The target is the divalent-cation tolerance protein CutA from an unclassified Candidatus Aminicenantes bacterium, and the sequence used here may be a single domain of it.

Target sequence: MTQSNRSPLKTSFSLVLTTVPDQATGESLAHLLLEKRAAACVTIIGGGESFFWWEGKVQKEKELVILIKTKKDNFNQLVELISRHHPYEVPEIIALPIEAGFQPYLEWIKNETSLLNE

The binder is a 125-residue nanobody, numbered sequentially along its chain rather than by an antibody scheme.

Starting nanobody: QVQLQESGGGLVQPGGSLRLSCAASGFTISDYSMGWFRQAPGKEREFVAASAAIVGKTNYADSVKGRFTISTDNAKNTVYLQMNSLNSGDTAVYYCAAARLGRKWRREPEDWTYWGQGTQVTVSS

The site on the target combines strand residues (Thr19, Ser50, Phe52, Trp54, Gln59, Glu61, Glu63), loop residues (Glu55 and the stretch from His86 to Pro91) and the helix residue Ser83. Chemically, it mixes acidic side chains with aromatic rings. Every structure and every change in binding described here comes from computation, not experiment.

At the start, the nanobody's CDR3 does most of the touching. Its Arg103, Lys104 and Arg106 pair with target glutamates, while Leu101, Gly102 and Trp105 meet the loop around the target's Glu89. Ser33 in CDR1 and Ala52 and Lys57 in CDR2 reach that region too. Each step makes a pair of swaps in the nanobody and is compared with the current lead, the best design up to that point.

The first step, K57R+K104A, is predicted to weaken binding greatly. In the starting design, Lys57 hydrogen-bonds to the backbone of the target's Ser83, His86 and Tyr88, and Lys104 forms a salt bridge with the target's Glu61. The variant cannot be placed reliably on the target, so its new contacts are unknown. Alanine cannot keep the salt bridge, and arginine may fit less well among the backbone oxygens, but either swap could be responsible.

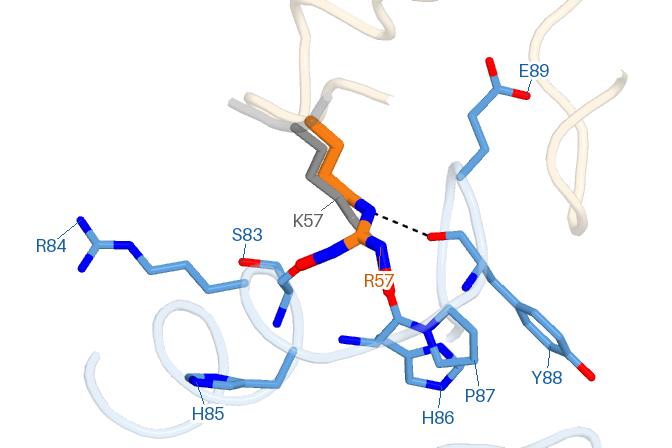
K57R near the target's Ser83, His86 and Tyr88, with the old side chain in gray, the new one in orange and target residues in blue. The close-ups each come from a single predicted structure, whose polar contacts are dashed; the description keeps to bonds found in a majority of the models.

With L101N+R106H, predicted affinity falls. Asn101 hydrogen-bonds to the target's Glu89, where leucine simply rested against it. His106 still lies against the target's Trp54, but arginine's salt bridges to Glu55 and Glu89 give way to a hydrogen bond with Glu55. The nanobody's Ser33 also loses its bond to Glu89. A mostly neutral histidine is plausibly a poorer partner for this acidic patch, though the asparagine may share the blame.

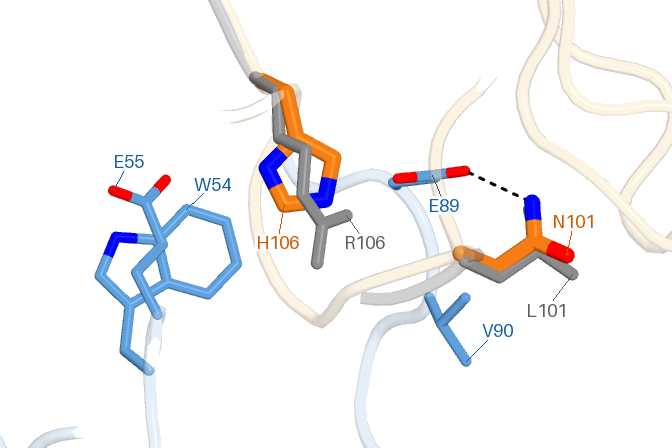
L101N and R106H beside the target's Trp54, Glu55, Glu89 and Val90.

L101R+R103K is predicted to be neutral, and the starting design stays the lead. Arg101 lies along the target's Glu89 and Val90 without forming a salt bridge. Lys103 keeps what arginine had: contact with the target's Phe52, a salt bridge to Glu63 and main-chain hydrogen bonds with Glu89 and Val90. It also reaches Tyr88. Elsewhere, the nanobody's Lys57 gains contact with Glu89 while Arg106 loses its salt bridge there, so gains and losses may cancel.

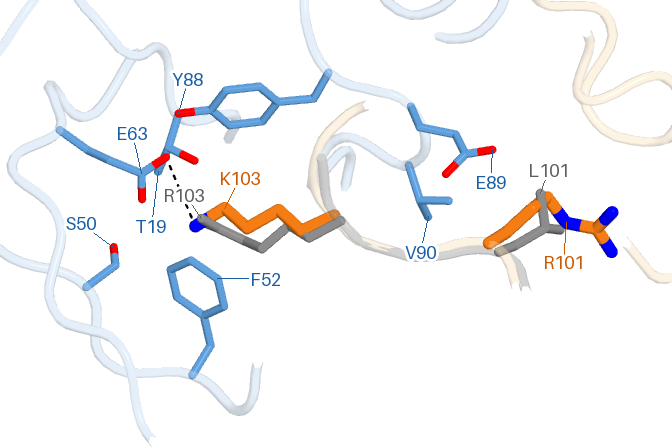
L101R and R103K among the target's Phe52, Glu63, Tyr88, Glu89 and Val90.

A52S+R103K outperforms the starting design in silico and becomes the current lead. The nanobody's Ala52 only touched the target's Glu89, whereas Ser52 keeps that contact and adds a hydrogen bond, a natural role for a small hydroxyl beside a carboxylate. Lys103 behaves as in the previous step, and Arg106 again gives up its salt bridge to Glu89. It is tempting to credit the serine, but neither swap is tested alone. Both are carried forward.

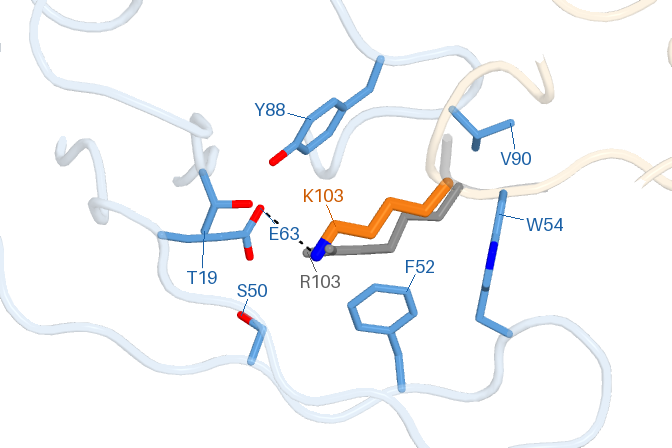
R103K with the target's Phe52, Glu63, Tyr88 and Val90.

The next step, S52Y+R106A, is predicted to be strongly deleterious. It replaces the serine that bonds to the target's Glu89 with a bulky ring, and removes the long side chain that lies on the target's Trp54. No dependable model of the complex emerges. Crowding at the first position and lost contact at the second are both reasonable guesses.

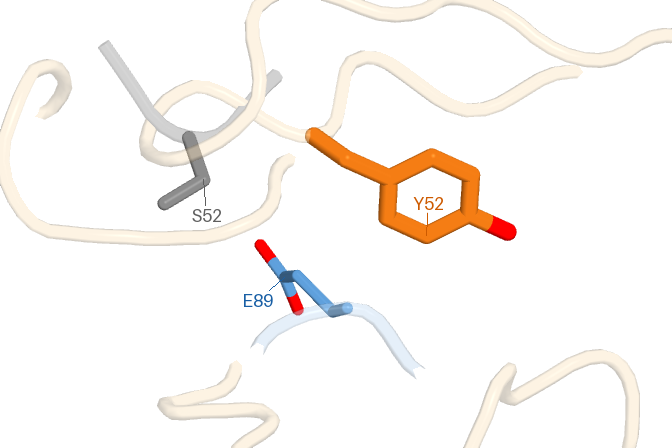
S52Y next to the target's Glu89.

Predicted affinity falls sharply with G102L+R106Y. In the lead, the backbone of Gly102 hydrogen-bonds to the target's Glu89 and Val90, and Arg106 rests on its Trp54. The variant has no trustworthy bound position. Glycine allows close approaches and backbone angles that other residues resist, so leucine may disturb this segment, while tyrosine removes a positive charge from an acidic neighborhood.

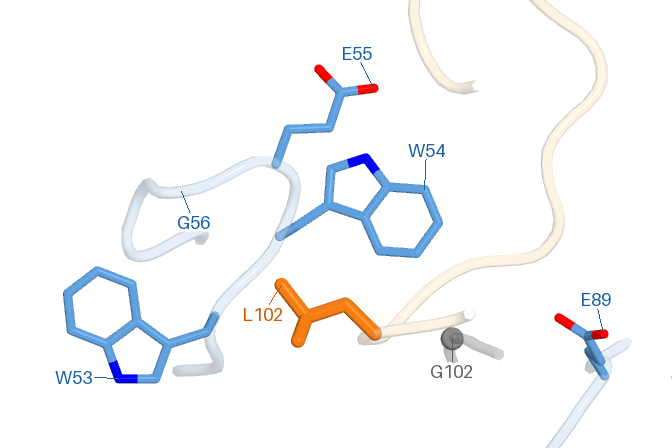
G102L, overlaid on the earlier design's pose, near the target's Trp54, Glu55 and Glu89.

L101N+R106D underperforms the lead by a wide margin in silico. The swaps replace the side chains that lie against the target's Glu89 and Trp54, and the resulting arrangement is too uncertain to read. Asn101 still allowed a modelled complex when paired with His106, albeit in an earlier lead. That casts suspicion on the aspartate, whose negative charge would sit near the target's Glu55 and Glu89.

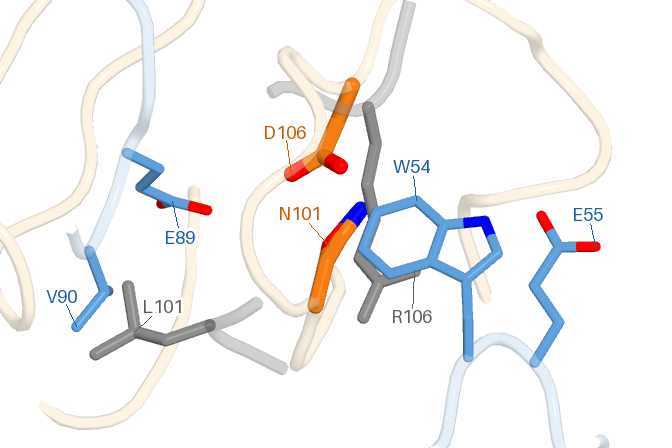
L101N and R106D, overlaid on the earlier design's pose, with the target's Trp54, Glu55, Glu89 and Val90.

G102Y+R106V is predicted to be very harmful, and again the nanobody finds no convincing placement. Tyrosine adds a large ring where glycine bonded to the target's Glu89 and Val90, and valine has neither the reach nor the charge of the arginine on Trp54. Because both tests of Gly102 so far also change Arg106, the effects of the two positions remain entangled.

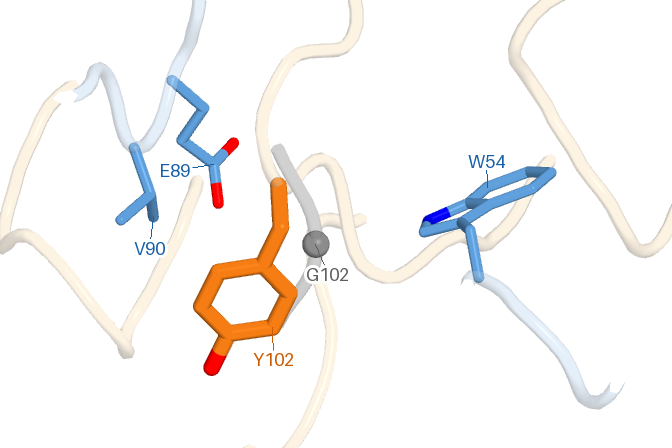
G102Y near the target's Trp54, Glu89 and Val90.

For S33Y+K103H, the prediction is much weaker binding. Ser33 had hydrogen-bonded to the target's Glu89, and Lys103 had reached past Phe52 and Tyr88 to pair with Glu63. The variant yields no reliable geometry to inspect. Histidine is probably too short and too weakly charged to replace that lysine, and tyrosine may not fit where serine did.

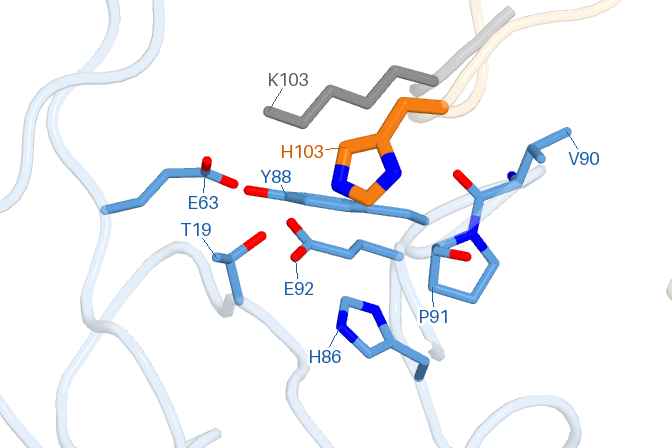
K103H, overlaid on the earlier design's pose, among the target's Thr19, Glu63, Tyr88 and Val90.

I54S+A99R is predicted to strengthen binding, and both swaps pass into the new lead. The nanobody's position 54 has no lasting contact with the target as either isoleucine or serine. Ala99 had none either, but Arg99 lies against the target's Trp54 and forms a salt bridge with Glu89. Arginine suits such a spot because it can cover an aromatic ring while pairing with a carboxylate. The nanobody's Leu101 also gains contact with Val90, while Lys104 comes off Trp54 and Asp111 off Glu55. Arg99 is the likelier source of the gain, although an indirect effect of the serine cannot be excluded.

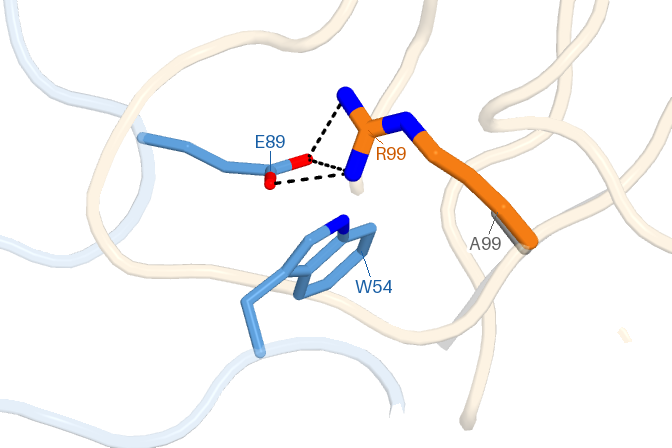
A99R with the target's Trp54 and Glu89.

S52Y+R100L is predicted to weaken binding substantially. The nanobody's Tyr52 rests on the target's Val90, abandoning the serine's hydrogen bond and contact with Glu89, and Leu101 loses its own contact with Val90. Position 100 only grazes the target's Trp54, whether as arginine or leucine. Both steps containing Tyr52 fare badly, which suggests that this position needs a small residue, though losing the charge of Arg100 could also matter.

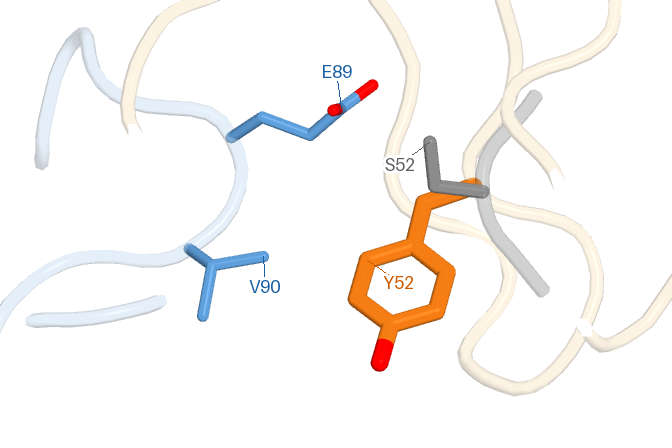
S52Y beside the target's Glu89 and Val90.

K57R+T113S underperforms in silico despite its conservative chemistry. Arg57 bonds to the same target backbone as lysine did, at Ser83, His86 and Tyr88, and position 113 only brushes the target's Glu55 before and after. Those contacts do not explain the result. The visible losses lie in CDR3, where Gly102 no longer bonds to Val90 and Trp105 no longer bonds to Pro87. One of the swaps may shift the nanobody just enough to break them.

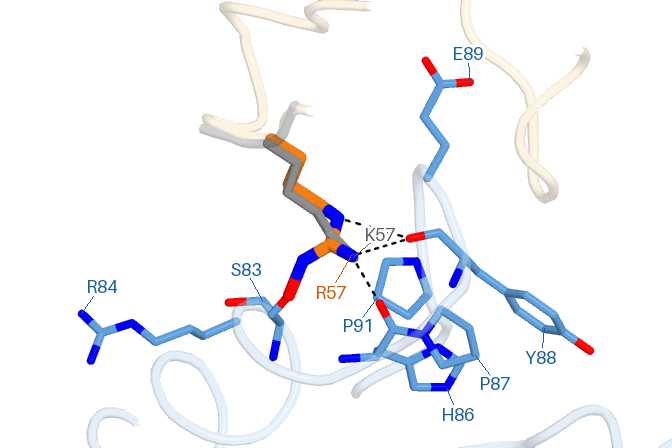
K57R near the target's Ser83, His86 and Tyr88.

Predicted affinity drops steeply with K103N+W105V. Asn103 retains contact with the target's Phe52 but loses Tyr88, the salt bridge to Glu63 and the main-chain bonds with Glu89 and Val90. Trp105 had hydrogen-bonded to the backbone of the target's Pro87 and covered Tyr88 and Glu89, whereas valine hardly reaches that loop. The nanobody's Val55 gains contact with Glu89 as Leu101 loses it. Together, the shorter side chains appear to strip away the center of the interface.

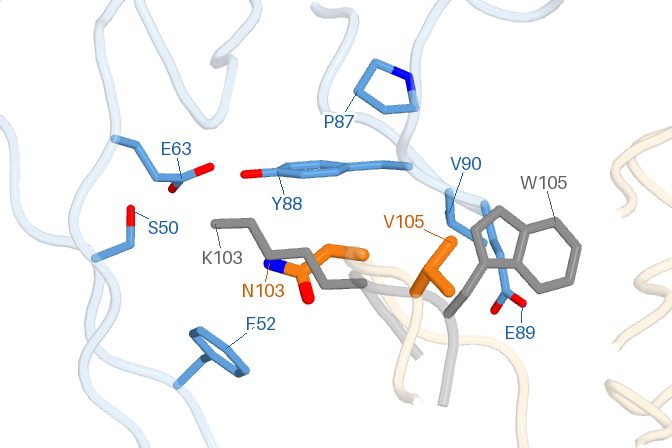
K103N and W105V with the target's Phe52, Glu63, Pro87, Tyr88, Glu89 and Val90.

V55K+G102N is predicted to be strongly deleterious. The nanobody's Val55 skimmed the target's Glu89 and Val90, and lysine finds no stable partner, so its added charge goes unused. Asn102 keeps the backbone bond to Glu89 and touches the target's Trp54, but loses the bond to Val90. Meanwhile Arg99 leaves Trp54 and Leu101 leaves Glu89, and new contacts from the nanobody's Ser54 and Lys57 to Glu89 apparently do not compensate. A side chain at 102 may compete with Arg99 for the same space.

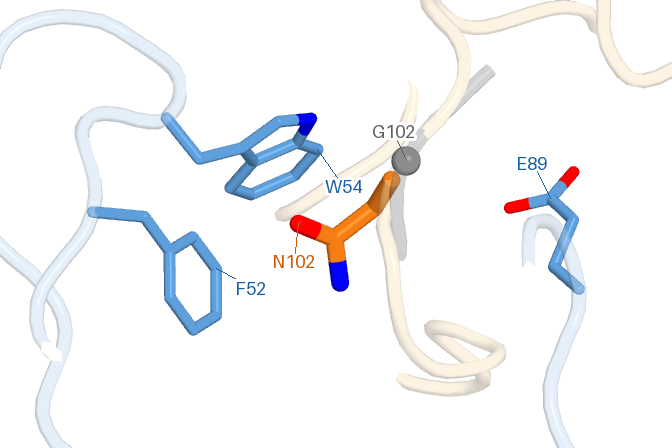
G102N near the target's Phe52, Trp54 and Glu89.

K57H+W105R is predicted to be very harmful. His57 makes only glancing contact with the target, losing lysine's hydrogen bonds to the backbone of Ser83, His86 and Tyr88. Arg105 keeps tryptophan's contacts and adds a bond to the backbone of Tyr88, while Leu101 slips off Val90. The contacts point to histidine as the main cause, but they do not establish that Arg105 would be harmless alone.

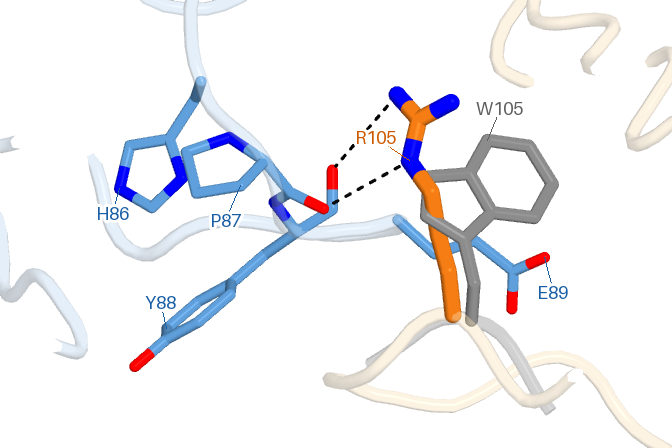
W105R against the target's His86, Pro87, Tyr88 and Glu89.

The best design overall is the lead from the tenth step, carrying A52S+I54S+A99R+R103K. It far outperforms the starting nanobody in silico, and its modelled interface is of moderate confidence.

Final nanobody: QVQLQESGGGLVQPGGSLRLSCAASGFTISDYSMGWFRQAPGKEREFVAASSASVGKTNYADSVKGRFTISTDNAKNTVYLQMNSLNSGDTAVYYCAARRLGKKWRREPEDWTYWGQGTQVTVSS

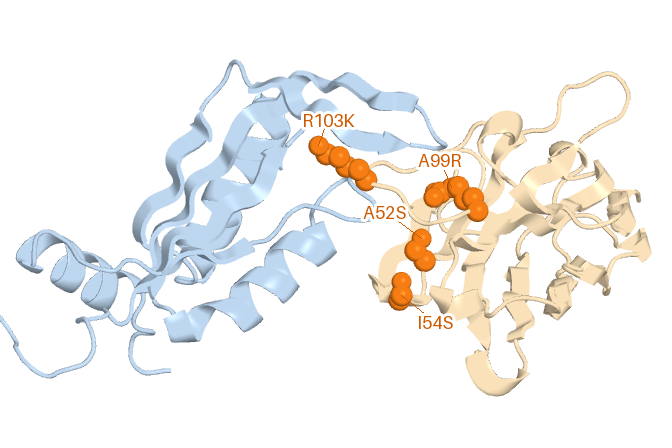
The whole final complex, with the target in pale blue, the nanobody in pale orange and the side chains that differ from the start as orange spheres.

The predictions favor a binder that surrounds the target's Glu89 and bonds to the backbone of its loop. That means small hydroxyl side chains at nanobody positions 33 and 52, leucine alongside at 101, and arginine at 99 to join Glu89 with the target's Trp54. Glycine at 102 and the main chain of 103 pair with the loop, while Lys57 and Trp105 donate hydrogen bonds to its backbone. Long, positive side chains suit the rest of the site: lysine or arginine at 103 for the target's Glu63 and nearby rings, Lys104 for Glu61, and Arg106 against Trp54, to which the nanobody's Asp111 also hydrogen-bonds.

The predictions disfavor bulky rings at 33 or 52, added side chains at 102, shorter or uncharged residues at 57 and 103 through 106, and especially an acid at 106. Even arginine in place of Lys57 appears only in designs predicted to bind more weakly. Because every swap comes with a partner, these preferences are inferences, and they are firmest where several steps agree. What they favor is positive charge placed where it can reach a partner, with the close fit against the target's loop left intact.